The nanobody covered a largely helical face of a TF-B3 domain-containing protein from Rubroshorea leprosula, along with the loops and strands at its edge. The surface mixed exposed hydrophobic side chains with polar and charged ones. Every structure and every effect on binding described here was predicted by computer, and none was measured.

Target sequence: MAAIFEHRKIESNDLGNDELKFPVDAILTNLSPEDHSNLSSGKSPELVVKDDQGGTHRLTIKNQSGKICFTYGWKKFINEKAIKKNDEISLYREDNHFDPGAQCTYRIEVKKAKRDR

Starting nanobody: DVQLVESGGGLVQPGGSLRLSCAASGDTSRIFLMGWYRQAPGKQRELVATINNGGKINYADSVKGRFTISRDNAKNTVYLQMNSLRPEDTAVYYCNALSRRSEYGVKFYWGQGTLVTVSS

Structure prediction before any mutation:
């Protein structure tokens, strides 16, 4: 399992916008070959992302004029996880070595900031 | 801007080898990832291999163990050594470079492509 990014702190803009931007080196170096291919050809692949609680989330990744973002599904994910400012997310690529032709999946971890409200 | 020039394509028999080269010129200082894609007739363009400035390499499963990507940082050149070639490797091979525009911004650059034909 390869980290794409770890401990990305959620800022106000991430909550107010329908998108999450990525540092381009990390995301474009670490996407699965299939997702990288689709993104580079102008498509917006849907990543299958698992959380730590057995949930599966579908998050679209898009190249918006040179910015790589989660777009569709991001707002739903924020609401489902009650994500707030200063929470952290980490994204991982799961390499499936049991079946080399199998679609790669991703894992997302959410760390809530220490706050009880 | 960045210009990419591929070379090394050609006709080869199954089981043969070819070495592709891609030279980057122009504003190359912000390139962080280079690689190879291929497109067979009637198919979508697909990633073959990438290499970053730190030497981290990714391969498509279909070419692992047969293809080797490498680079010469001093020349801003990447290579694709293709061994044990099969008819299904027949495609136009495109060099690609990703240049950082900002922390969150990228520009994709593509070469014109070089044809590889694997046929008896």
């Amino acid at each position: 399992m390869a980290a794409i990014f770890e401990h990305r702190k959620i800022e106000s803009n991430d909550l107010g916008n329908d998108e999450l931007k990525f540092p381009v080196d990390a995301i474009l170096t670490n996407l699965s070959p299939e997702d990288h291919s689709n993104l580079s050809s102008g498509k917006s692949p849907e990543l299958v992302v698992k959380d730590d609680q057995g949930g599966t989330h579908r998050l679209t990744i898009k190249n918006q004029s040179g910015k790589i973002c989660f777009t569709y599904g991001w707002k739903k994910f924020i609401n489902e996880k009650a994500i707030k400012k200063n929470d952290e997310i980490s994204l991982y690529r799961e390499d499936n070595h049991f079946d080399p032709g199998a679609q790669c999946t991703y894992r997302i971890e959410v760390k809530k900031a220490k706050r009880d409200r | 801007d960045v210009q990419l020039v591929e070379s090394g394509g050609g006709l080869v028999q199954p089981g043969g080898s070819l070495r592709l080269s891609c030279a980057a010129s122009g504003d190359t200082s912000r390139i962080f990832l280079m690689g190879w894609y291929r497109q067979a007739p009637g198919k979508q363009r697909e990633l073959v291999a990438t290499i970053n400035n730190g030497g981290k390499i990714n391969y498509a499963d279909s070419v692992k163990g047969r293809f080797t990507i490498s680079r010469d940082n001093a020349k801003n050149t990447v290579y694709l050594q293709m061994n044990s070639l099969r008819p299904e490797d027949t495609a136009v091979y495109y060099c690609n470079a990703l240049s950082r525009r900002s922390e969150y911004g990228v520009k994709f650059y593509w070469g014109q492509g070089t044809l590889v034909t694997v046929s008896s």

Numbering runs sequentially along each chain and follows no antibody scheme. All substitutions were in the nanobody, and each variant was built on and compared with the current lead, initially the starting design.

V106→S, in CDR3, sharply reduced predicted binding. The valine had nestled against target V24, L28, G66 and I68, with a backbone hydrogen bond to G66, and the serine variant could not be placed reliably. A small polar side chain was probably a poor match for that hydrophobic patch.

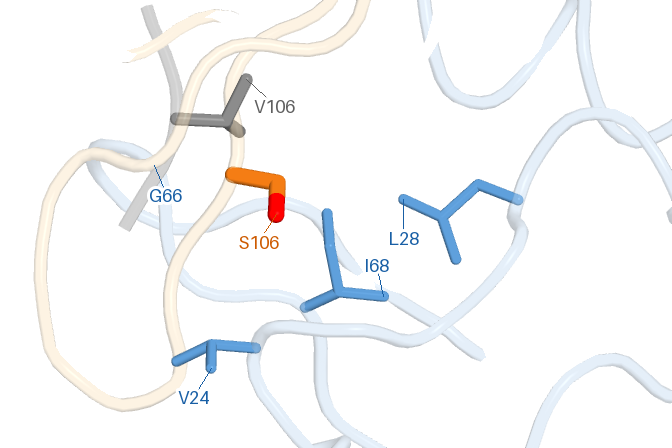
V106→S near target V24, L28, G66 and I68, with the old side chain gray, the new one orange and target residues blue. In every panel, a dashed line is a polar contact in that particular model; the text follows the consensus of the predictions, so the two can differ.

With Y104→V, also in CDR3, predicted binding fell steeply. The tyrosine had lain along target loop residues K21, F22 and P23. Valine left the binding mode uncertain, perhaps because it was too short to span that stretch.

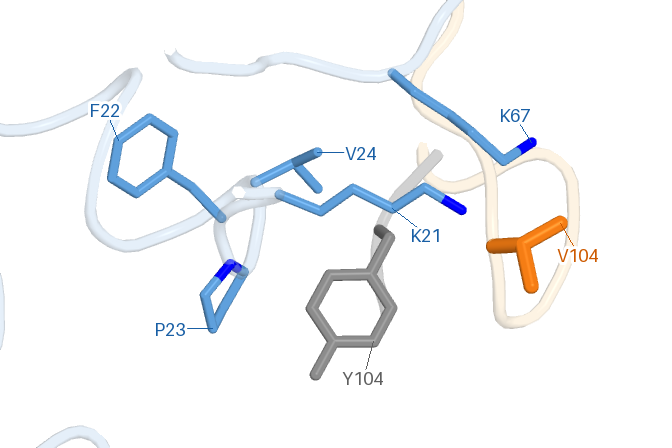
Y104→V, overlaid on the earlier pose, with target K21, F22, P23, V24 and K67.

L33→N in CDR1 greatly reduced predicted binding. Leucine had rested on target T29, while asparagine gave no dependable complex. The two are similar in size, which suggested that nonpolar character mattered here.

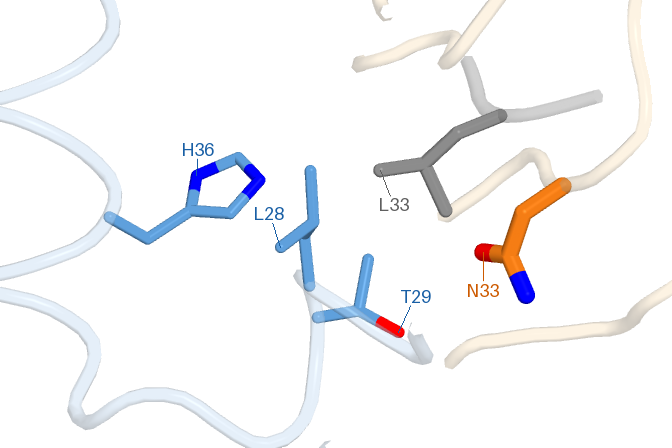
L33→N beside target L28, T29 and H36.

Predicted binding was much reduced by R100→Y in CDR3. Arginine had formed a salt bridge with target D25, which a neutral tyrosine cannot do. Losing that pairing may be why the variant found no convincing position.

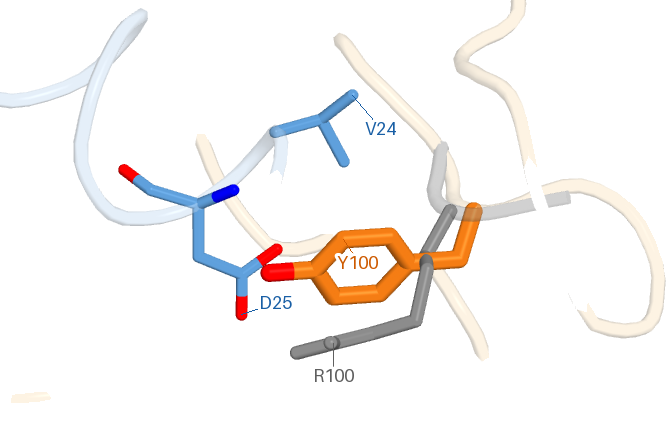
R100→Y, overlaid on the earlier pose, with target V24 and D25.

V106→Y caused a large drop in predicted binding. Valine's fit among target V24, L28, G66 and I68 gave way to an unreliable model. Together with the serine result, this pointed to a site needing a compact hydrophobic residue, with little room for a ring.

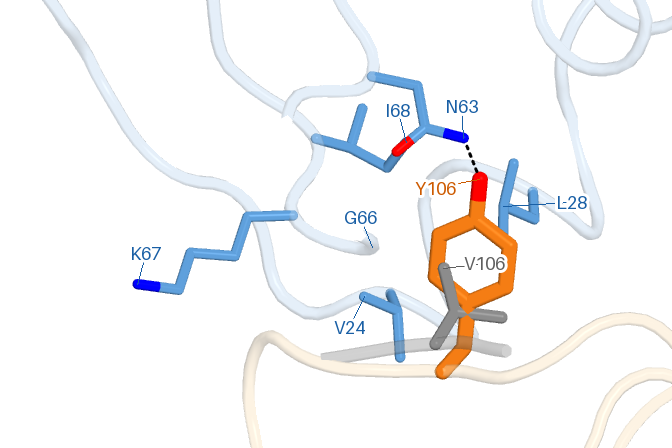
V106→Y among target V24, L28, N63, G66, K67 and I68.

E103→Y in CDR3 improved predicted binding. Both residues touched target P23 and made a main-chain hydrogen bond with target V24, so the contacts alone did not explain the gain. Aromatic rings often sit well against proline, and tyrosine may have offered a better surface than a carboxylate. This variant became the current lead.

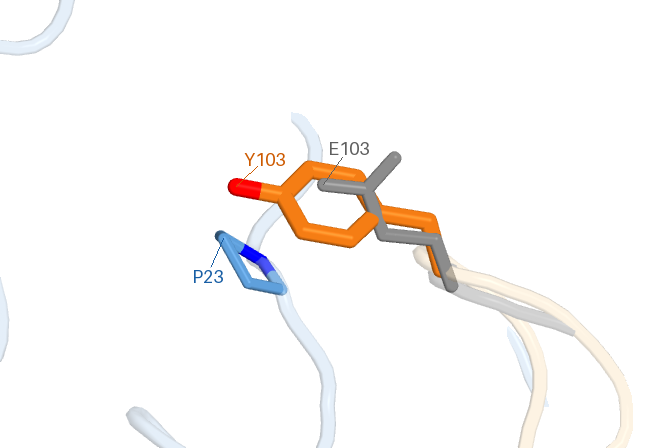
E103→Y next to target P23.

R100→K strongly reduced predicted binding. Arginine had both leaned on target D25 and paired with its charge, yet lysine, though also positive, yielded no trustworthy complex. Since tyrosine had fared similarly, the site seemed to need arginine's reach and its flat, hydrogen-bonding guanidinium group.

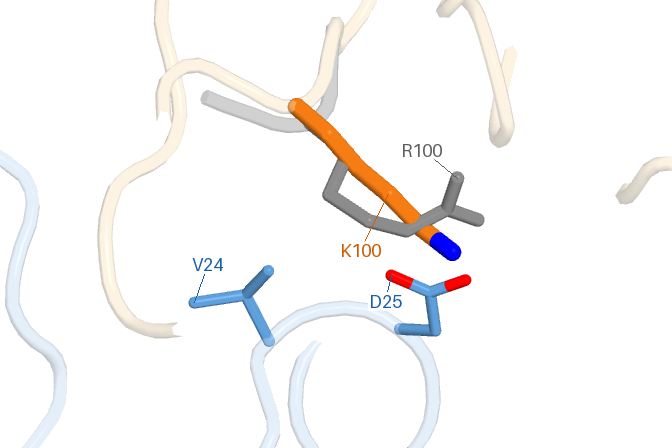
R100→K, overlaid on the earlier pose, with target V24 and D25.

After F32→N in CDR1, predicted binding was far lower. The phenylalanine ring had covered target V24, D25 and L28, and with asparagine the placement became doubtful. A small amide presumably could not replace that broad nonpolar contact.

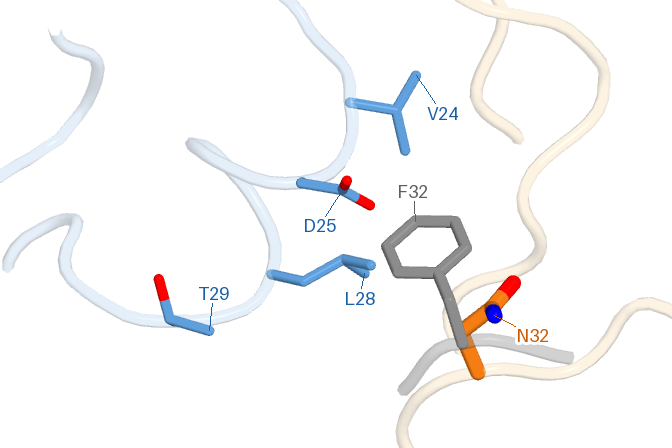
F32→N facing target V24, D25, L28 and T29.

N52→L in CDR2 also reduced predicted binding by a wide margin. Asparagine had sat against target T29, and the leucine variant had no well-defined pose. That single contact offered little explanation, though leucine's branched, nonpolar tip may have fitted poorly.

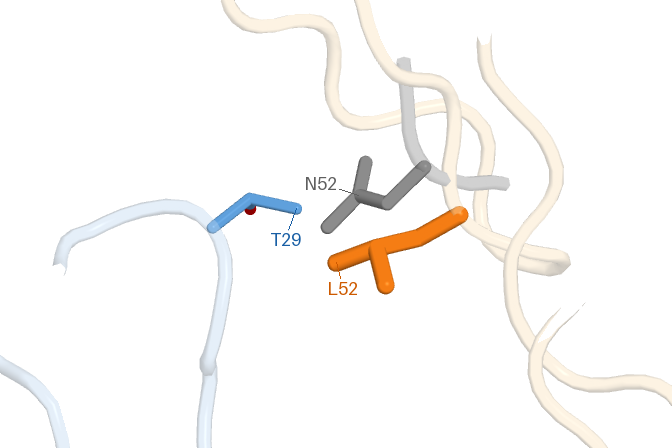
N52→L beside target T29.

L33→F brought a severe reduction in predicted binding. Leucine's contact with target T29 was replaced by a model too uncertain to interpret. Phenylalanine kept the position hydrophobic, so this and the asparagine result implied that shape mattered as well as polarity.

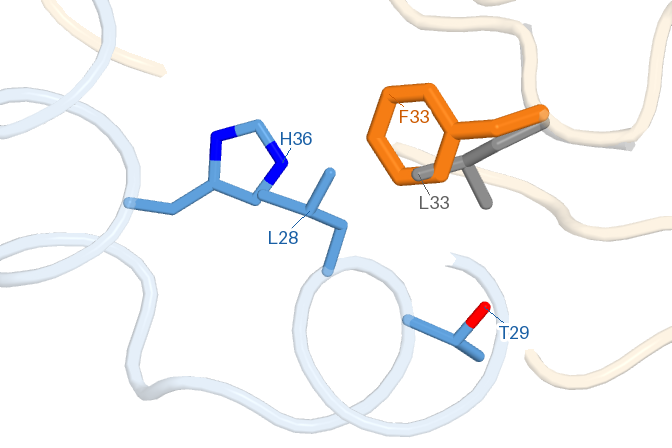
L33→F, overlaid on the earlier pose, with target L28, T29 and H36.

For G105→F in CDR3, predicted binding was heavily reduced. Glycine had only grazed target V24, G66 and K67, and the phenylalanine variant did not dock convincingly. A rigid, bulky ring may have crowded this part of the loop.

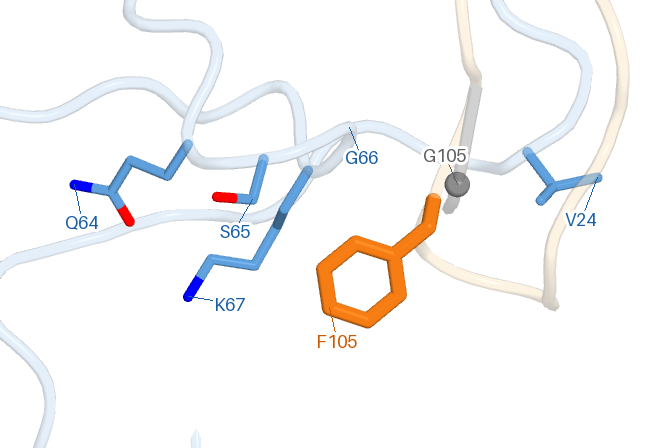
G105→F near target V24, Q64, S65, G66 and K67.

Y59→L in CDR2 left predicted binding essentially unchanged. Either side chain made only glancing contact with target P33, consistent with a position at the margin of the interface. The current lead kept its tyrosine.

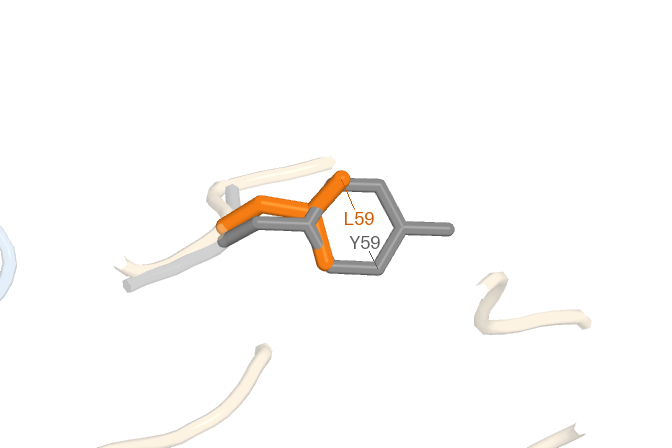
Y59→L, with no target residue close enough to be drawn.

S102→Y in CDR3 reduced predicted binding drastically. Serine had merely brushed target V24, yet tyrosine left the complex poorly defined. So light a contact could not account for this, and the larger residue may instead have disturbed the loop's shape.

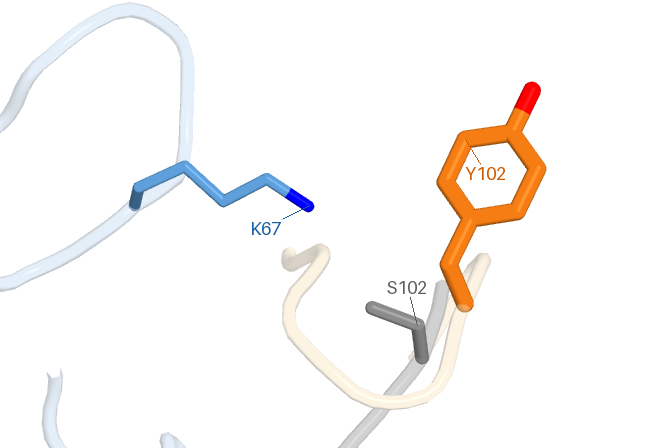
S102→Y, overlaid on the earlier pose, with target K67.

L98→V, at the base of CDR3, cut predicted binding sharply. Leucine had pressed against target L28, whereas valine produced no credible arrangement. Being one carbon shorter and branched nearer the backbone, it may have failed to reach that partner.

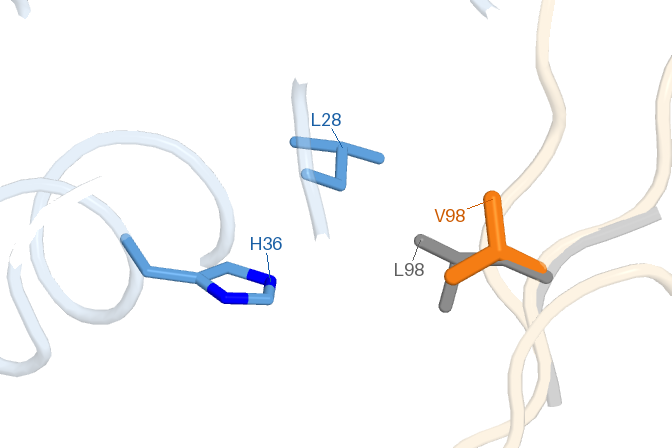
L98→V near target L28 and H36.

Predicted binding was greatly reduced with F32→R. Arginine retained phenylalanine's contact with target L28 but lost those with V24 and D25. Elsewhere, nanobody L33, L47 and V106 lost contact with target T29, H36 and L28 respectively, while nanobody R100 and W110 newly met target V24 and S40. As with asparagine, a polar replacement seemed unable to do the ring's job, and it made no salt bridge with D25.

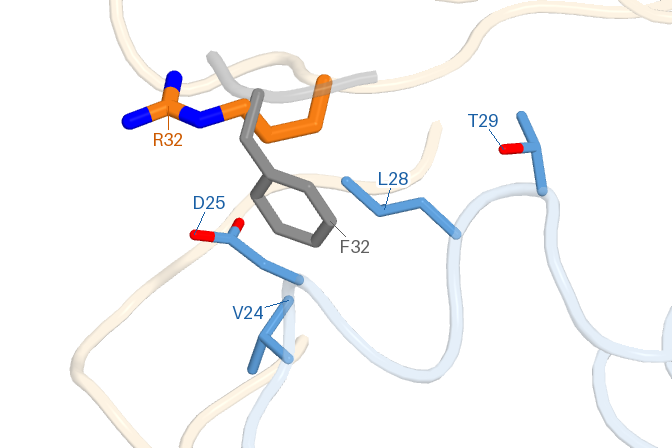
F32→R facing target V24, D25, L28 and T29.

G105→E improved predicted binding. Where glycine had skimmed target V24, G66 and K67, glutamate settled against G66. Its flexible side chain may have fitted where phenylalanine's ring could not. The nearby positive charge of target K67 might also have helped, although no salt bridge appeared. The substitution joined E103→Y in the current lead.

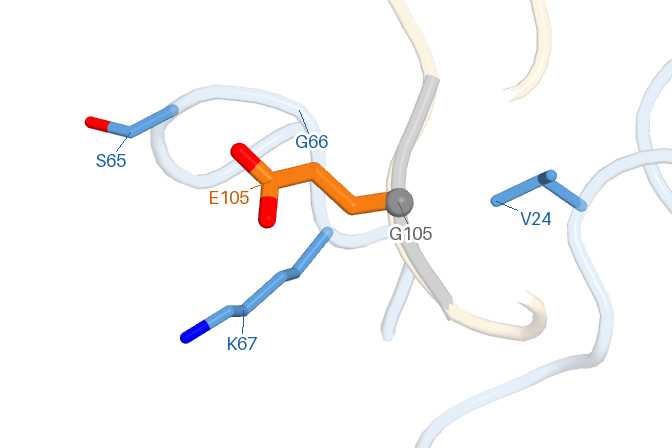
G105→E near target V24, S65, G66 and K67.

N58→D in CDR2 greatly reduced predicted binding. Asparagine had hydrogen-bonded to the backbone of target T29 and to target R93, and the aspartate variant could not be positioned with confidence. Aspartate lacks the amide's hydrogen-bond donor, a loss this particular design may have been unable to absorb.

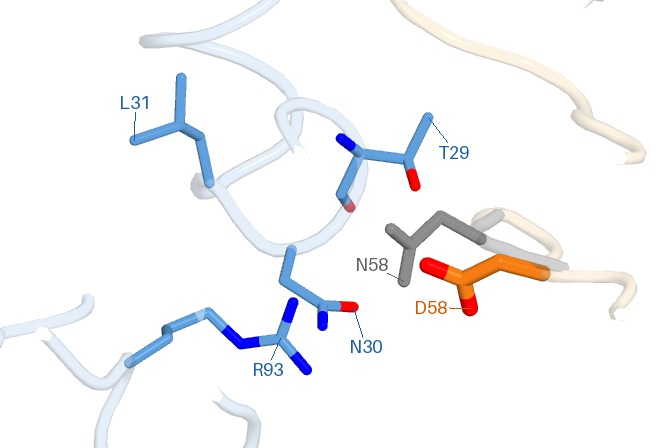
N58→D with target T29, N30, L31 and R93.

With F108→Y in CDR3, predicted binding improved. Phenylalanine had contacted target L28 and S40. Tyrosine kept S40, gave up L28 and formed a hydrogen bond to target H36, while nanobody framework residue Y37 lost its own bond to that histidine. The added hydroxyl apparently made this a favorable trade, and the substitution was carried into the current lead.

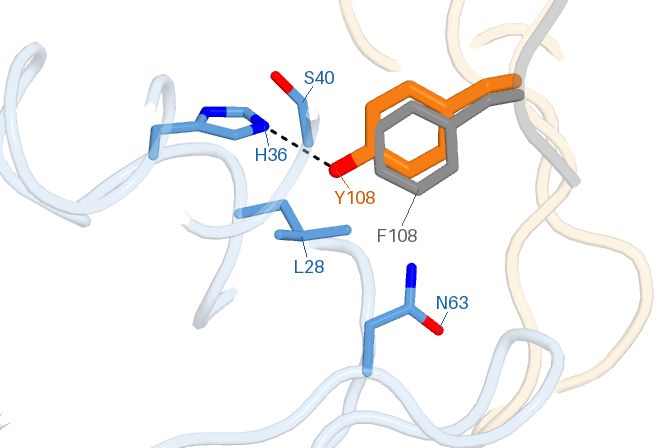
F108→Y among target L28, H36, S40 and N63.

N58→D, now on the design containing Y108, left predicted binding about the same. Asparagine's hydrogen bonds to target T29 and R93 were exchanged for a salt bridge with R93 and a contact with target P33. Nanobody K56 also came close to R93, and those like charges may have offset the gain. The contacts did not reveal why F108→Y made aspartate tolerable, but its effect evidently depended on the rest of the design. Asparagine was retained.

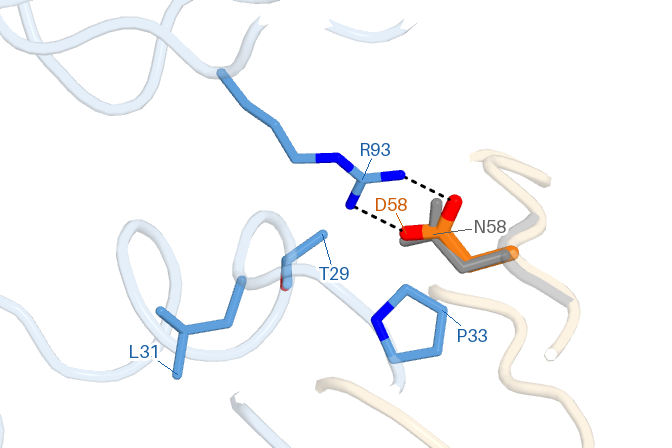
N58→D with target T29, L31, P33 and R93.

The best design overall carried E103→Y + G105→E + F108→Y, all in CDR3. Its predicted binding was greatly improved over the start, and its interface was modelled with confidence.

Final nanobody: DVQLVESGGGLVQPGGSLRLSCAASGDTSRIFLMGWYRQAPGKQRELVATINNGGKINYADSVKGRFTISRDNAKNTVYLQMNSLRPEDTAVYYCNALSRRSYYEVKYYWGQGTLVTVSS

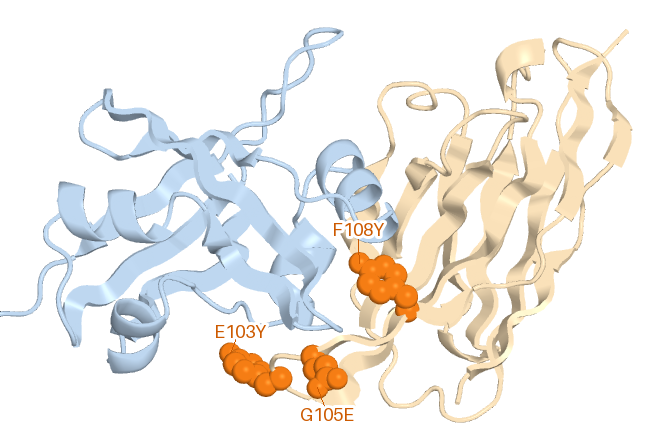
The whole final complex, with the target pale blue, the nanobody pale orange and side chains that differ from the start as orange spheres.

For this target, the predictions favored a closely fitted nonpolar core: phenylalanine at nanobody position 32 and valine at 106 over target V24 and L28, leucine at 98 against L28, and leucine at 33 against T29. They favored tyrosines at 103 and 104 along the target's K21–P23 loop, glutamate at 105 beside G66, and tyrosine at 108 to hydrogen-bond with H36. Target D25 was best served by arginine at 100, and the region around T29 by asparagines at 52 and 58. Nanobody Y37, Q44, L47 and K56 also contacted the target but were never varied.

The changes to avoid, by these predictions, were polar residues at 32, 33 or 106, shorter side chains at 98 or 104, aromatic rings at 33, 100, 102, 105 or 106, and leucine at 52. Even conservative swaps deserved caution, since lysine could not stand in for arginine at 100 and aspartate at 58 was at best neutral.